Interviewer: The target is a DUF2190 family protein from Roseomonas.

Target sequence: MQNFVQVGEQLRFTAPRDLASGEGVIVGAYFLVSTTAVKSGQQGIGRRVGVVRQPKATGALTEMQKVYWDDTNKVVTGTATGNRLIGASTKAQASADATVEVCLSGQPV

Starting minibinder: MSKKEAQAALVAAVPRFIKKYGLKEAEVKRHVGNFMMKTDDRIDESTTDEEVISAFEAYLRRQLQ

Predicted starting complex, target first:
Amino acid sequence: MQNFVQVGEQLRFTAPRDLASGEGVIVGAYFLVSTTAVKSGQQGIGRRVGVVRQPKATGALTEMQKVYWDDTNKVVTGTATGNRLIGASTKAQASADATVEVCLSGQPV
Amino acid sequence: MSKKEAQAALVAAVPRFIKKYGLKEAEVKRHVGNFMMKTDDRIDESTTDEEVISAFEAYLRRQLQ
């Protein structure tokens, strides 16, 4: 198939800010997890789908609960208002837990 | 010390860092989460609460620069 480009599980993107490896970022319509450290304005590779670990806001989560990216504080939250749906928590998480495992929906946010 | 014990120690210290650095809870929680993801393989049986908290504070100061 001559019009196939790539699988699309990972995407090339222009970093909107300095990013550490594994850091989540909104790029246009997608939430991506950068696979490498990358400077603002440079091209990175971001994971669009898969199960990723991310920093978590305070608040308990149930197994397979919808979770949202708080782009102001750069954390995953169970609070929908003002935040972008990025997938679901794969495990129940206690309110004070510092991280969350997220199965990314891979859809525009 | 285990990874879970390290998280508990850092989470318990969050109010102290909010007050000391004038940060929002969500901001400190973000840095705890990112620190835990980066240092997961450096915590061993001999690591103490004080060592983890000290290492996190050094990390936090670098983020605030």

Designer: All structures and outcomes here are computed predictions, untested by experiment.

Interviewer: The binder's N34, in helix 2, rests against target P55. Can I order N34Y without worrying about losing binding?

Designer: Yes, predicted binding holds about steady. Tyrosine keeps P55 and reaches target E23, but contacts elsewhere both come and go, apparently for no net gain. The starting design remains the running best.

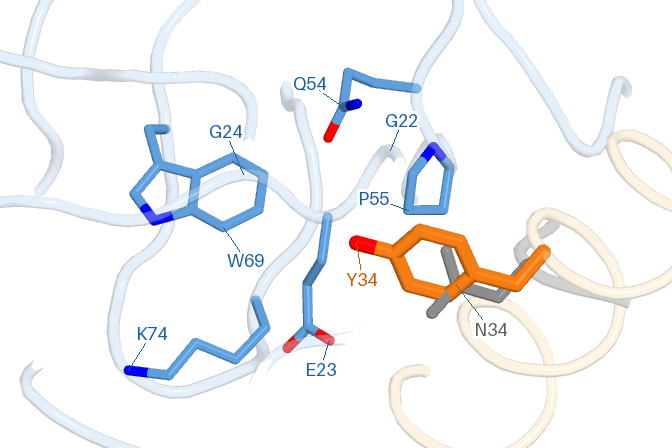
N34Y near target E23 and P55, with the old side chain gray, the new one orange and target residues blue. Only one of the repeated predictions is pictured each time, with dashes for its possible hydrogen bonds; the text goes by what most predictions agree on, which may be fewer bonds.

Interviewer: In helix 2, A26 touches target N73. K29 hydrogen-bonds to target T58 and the backbone of A96 and D97, but lies near the positive K56. If A26I and K29Q were the only differences, would binding remain the same?

Designer: No, it is predicted to increase greatly, and both carry forward. Isoleucine reaches target A57 and V75 as well as N73. Glutamine bonds to the target backbone at K56, A96 and D97 and nestles against A57 and A98. Fuller nonpolar contact and relief of charge repulsion could each contribute.

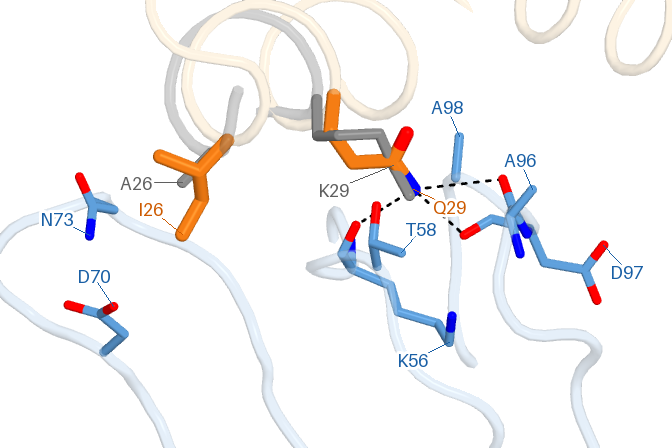
A26I and K29Q among target K56, N73, A96 and D97.

Interviewer: V11, in helix 1, touches target A96. R30, in helix 2, bonds to the backbone of target N73 and lies along K74 and V75. How do V11Q and R30D affect the thermodynamic favourability of binding?

Designer: It falls sharply in the prediction, and the binder has no reliable placement. Aspartate probably cannot replace arginine's reach and hydrogen-bond donation, though losing the nonpolar valine may matter too.

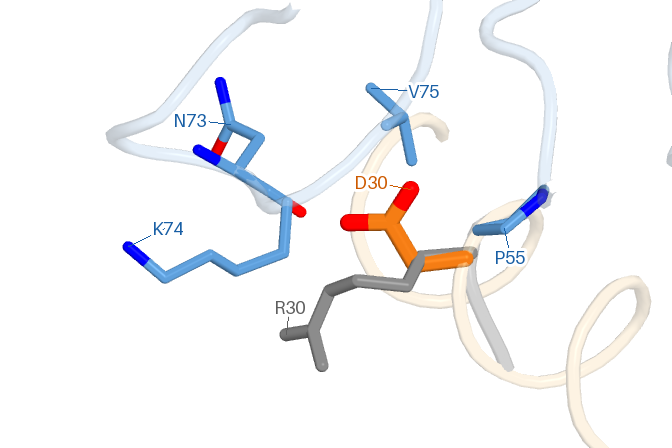
R30D, overlaid on the earlier design's pose, beside target N73, K74 and V75.

Interviewer: Q7, in helix 1, hydrogen-bonds to target D97 and the backbone of A98. Does the Q7E variant hold on more tightly?

Designer: Seemingly not; its predicted grip loosens. Glutamate keeps the backbone bond but loses the one to D97. The shape is similar, so the likely cost is replacing a hydrogen-bond donor with a negative charge beside another.

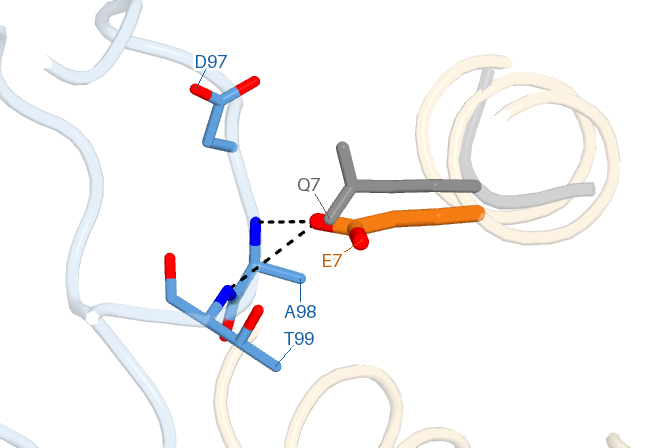
Q7E beside target D97, A98 and T99.

Interviewer: I'm tempted to drop Q7G, which removes that same side chain, from the panel. Would I miss a better binder?

Designer: No, drop it; predicted binding declines. Glycine makes no lasting target contact. That suggests glutamine contributes something of its own, and avoiding a negative charge is not enough.

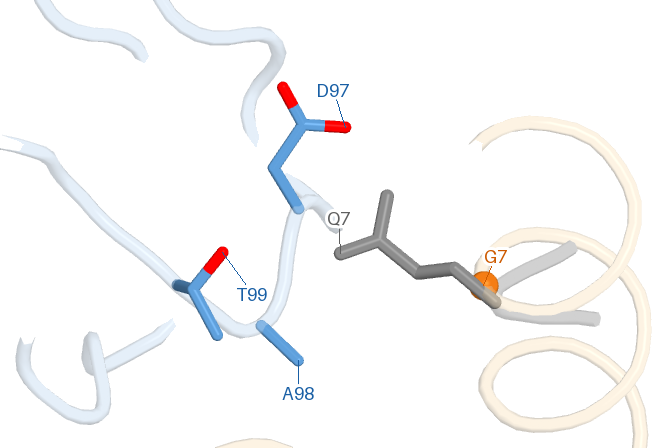
Q7G near target D97, A98 and T99.

Interviewer: Q29 bonds to the target backbone at K56, A96 and D97, while N34 touches target P55. Can I safely order Q29V with N34F?

Designer: No, binding is expected to drop. Phenylalanine spreads over target A20, G22, E23 and P55, but valine only grazes K56 and T58, and its side chain cannot hydrogen-bond. Since an aromatic at 34 was tolerated before, I suspect Q29V, though this pair does not isolate it.

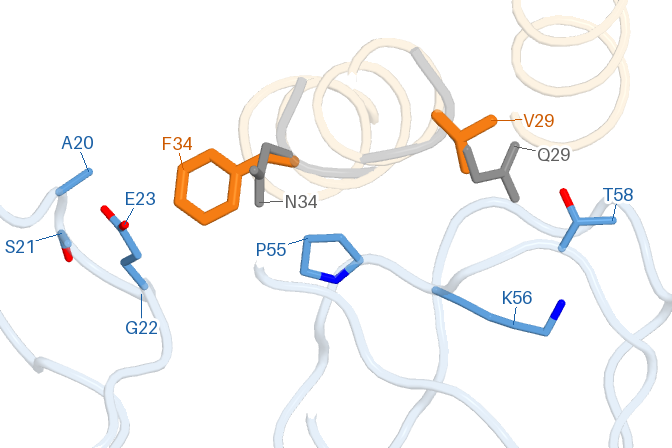
Q29V and N34F near target A20, E23, P55, K56 and T58.

Interviewer: In helix 2, E25 hydrogen-bonds to target T58, and K38 just brushes target A20. With E25S and K38Y, would binding stay the same?

Designer: No, the prediction is a large decrease. Tyrosine bonds to the backbone of target S21, but serine loses T58. The binder's Q29 also shifts toward T58, giving up its bonds to target K56 and A96. Either mutation might be pulling the helix out of position.

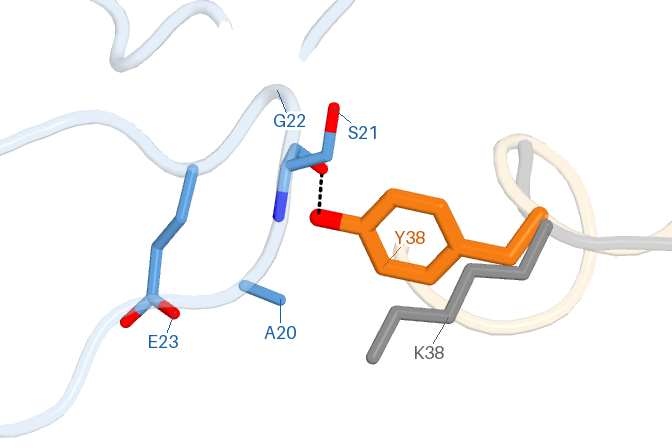
K38Y beside target A20, S21, G22 and E23.

Interviewer: V14, in helix 1, has no stable target contact, and V32, in helix 2, touches target A98. What do V14R and V32I do to the favourability of binding?

Designer: It goes up in the prediction, and both join the running best. Arginine is long enough to hydrogen-bond to target T58, while isoleucine keeps A98 with a larger nonpolar side chain. The new bond is the visible difference, but either could be responsible.

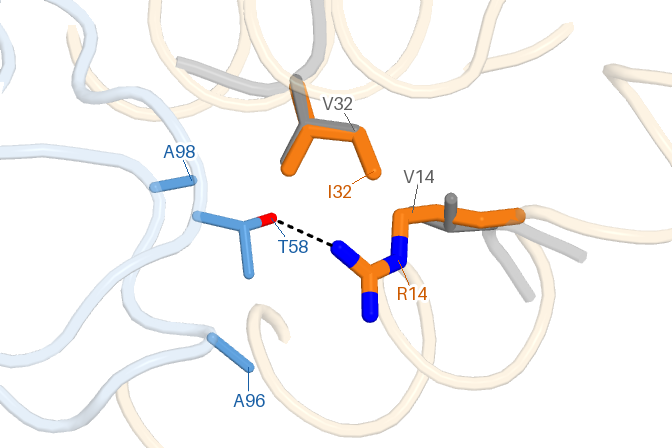
V14R and V32I near target T58, A96 and A98.

Interviewer: Q7 still bonds to target D97 and A98, and N34 still meets target P55. Does combining Q7E and N34D tighten the hold?

Designer: Seemingly not; the modelled grip weakens. Glutamate gains a bond to target T99 but again faces the negative D97, and aspartate only skims P55. A salt bridge appears between binder D40 and target R53 without rescuing the variant. The result fits Q7E's earlier showing, leaving N34D's share unclear.

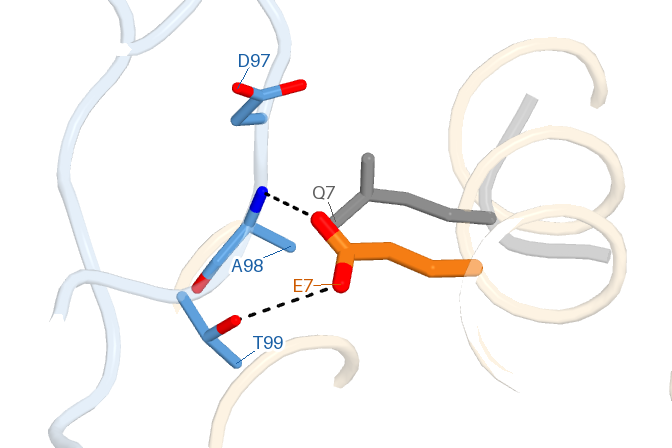
Q7E next to target D97, A98 and T99.

Interviewer: I26 contacts target N73 and V75, and Q29 holds the target backbone at K56, A96 and D97. Would skipping I26V with Q29E mean missing a better binder?

Designer: No, predicted binding declines steeply. Valine loses V75, and glutamate abandons those backbone bonds for target T58. Glutamine's amide can donate hydrogen bonds to backbone carbonyls and a carboxylate cannot, which plausibly explains the move. The smaller valine may add to the loss.

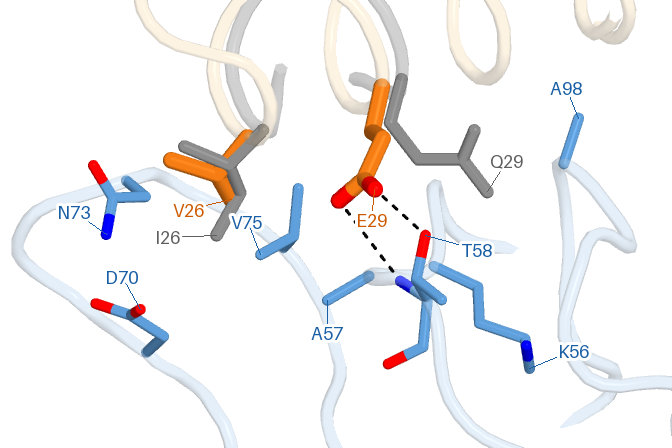
I26V and Q29E among target K56, A57, T58, N73 and V75.

Interviewer: G33, in helix 2, makes only glancing contact with target P55, A98 and T99. Can I order G33F without risking binding?

Designer: No, binding is predicted to fall sharply, and no dependable bound arrangement emerges. Glycine probably lets the helix lie close against the target, leaving too little room for a ring.

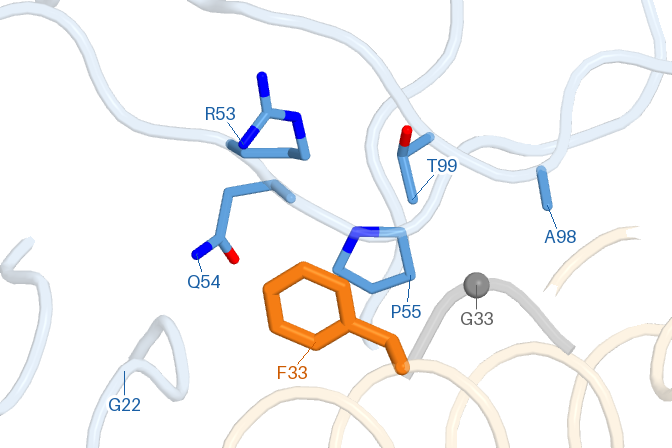
G33F near target R53, Q54, P55, A98 and T99.

Interviewer: I26 sits against target N73 and V75, and I32 against target A98. Would I26V with I32T leave binding unchanged?

Designer: No, it would be expected to decrease. Both keep the same partners, so the contacts don't explain it. Less nonpolar surface at either position might.

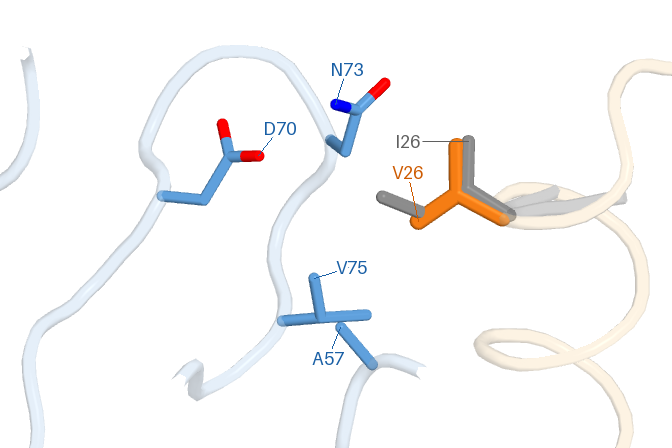
I26V beside target A57, N73 and V75.

Interviewer: Back to G33, skimming target P55, A98 and T99, and its helix neighbour M36, which grazes T99. How do G33Y and M36Q affect the favourability of binding?

Designer: The computed favourability drops a long way. Tyrosine bonds to the backbone of target R53 and touches Q54, P55 and T99, while Q36 finds no steady partner. Meanwhile, binder Q7 loses target D97. As with phenylalanine, bulk at 33 may disturb the fit despite the added contacts, although M36Q could contribute.

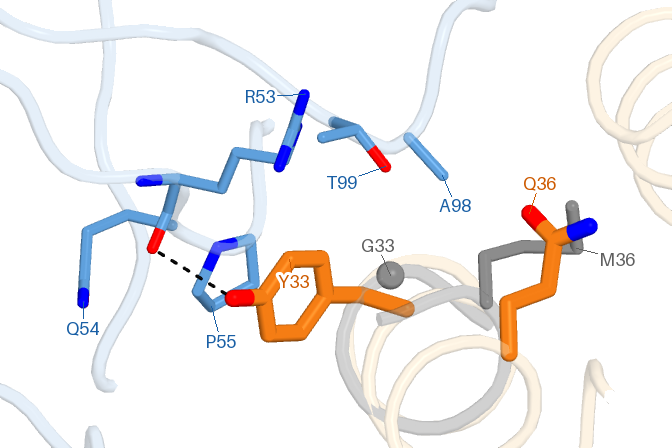
G33Y and M36Q near target R53, Q54, P55 and T99.

Interviewer: Does Q29I alone grip more tightly, replacing the glutamine that bonds to the target backbone at K56, A96 and D97?

Designer: Seemingly not; the predicted grip is far looser. Isoleucine only brushes target K56, A57 and T58, and the binder's R14 and E25 both lose their bonds to T58. Together with the valine and glutamate variants, this suggests glutamine anchors the surrounding interface.

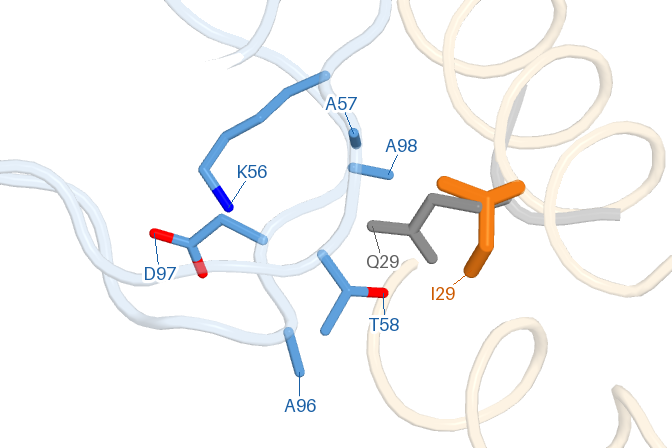
Q29I among target K56, A57, T58, A96 and D97.

Interviewer: D40, in helix 2, has no consistent target contact in the running best. I'm tempted to drop D40E. Would I miss a better binder?

Designer: Yes, keep it; it is predicted to bind better and becomes the running best. Glutamate forms a salt bridge with target R53, and binder I26 regains target A57. Aspartate reached R53 only in some variants, so the extra methylene probably makes that pairing easier.

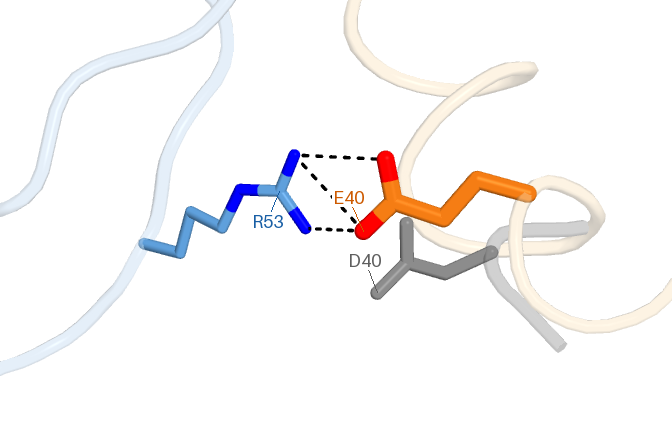
D40E beside target R53.

Interviewer: Q7 bonds to target D97 and the backbone of A98, while binder A58, in helix 3, stays clear of steady contact. Can I order Q7D with A58R without worrying?

Designer: No, predicted binding drops greatly. Aspartate keeps the backbone bond but puts a negative charge beside D97, and binder Q29 loses target A98. Arginine finds no lasting partner. Repulsion would fit the Q7E results, but an indirect effect of A58R remains possible.

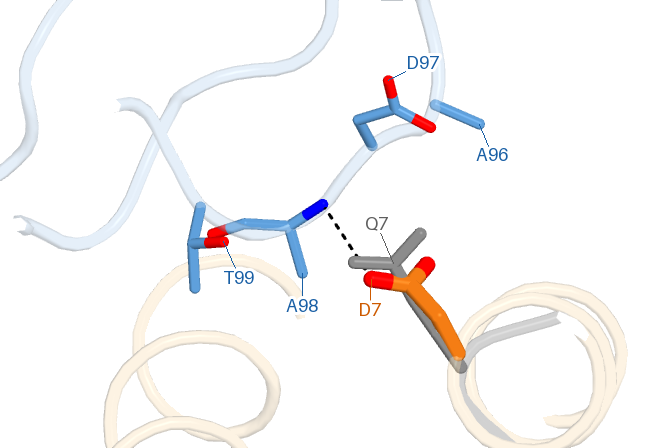
Q7D near target A96, D97, A98 and T99.

Interviewer: Which design is best overall?

Designer: The one carrying V14R, A26I, K29Q, V32I and D40E. It is predicted to bind far better than the start, with a confidently modelled interface.

Final sequence: MSKKEAQAALVAARPRFIKKYGLKEIEVQRHIGNFMMKTEDRIDESTTDEEVISAFEAYLRRQLQ

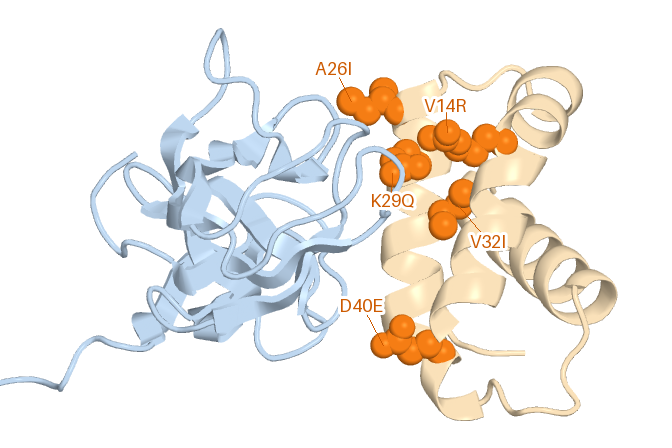
The final complex, with the target pale blue, the binder pale orange and side chains that differ from the start as orange spheres.

Interviewer: What does this target want from a binder?

Designer: The predictions favor a close-fitting helix 2, supported by helix 1. They most clearly favor neutral, hydrogen-bonding glutamines: binder Q29 for the target backbone at K56, A96 and D97, and Q7 for target D97 and A98. Glutamate at 40 suits target R53, and glycine at 33 appears to permit a close approach.

With less certainty, since these changed in pairs, they favor isoleucine at 26 against target A57, N73 and V75, isoleucine at 32 against target A98, R14 and E25 reaching target T58, and R30 along target N73 to V75. Binder M37, never varied, covers target R53 to P55 and T99, while position 34 tolerates tyrosine.

They argue against acids or glycine at 7, branched nonpolar or acidic residues at 29, and aromatic rings at 33. Extra contacts at the edge do not appear to make up for disturbing the central hydrogen bonds.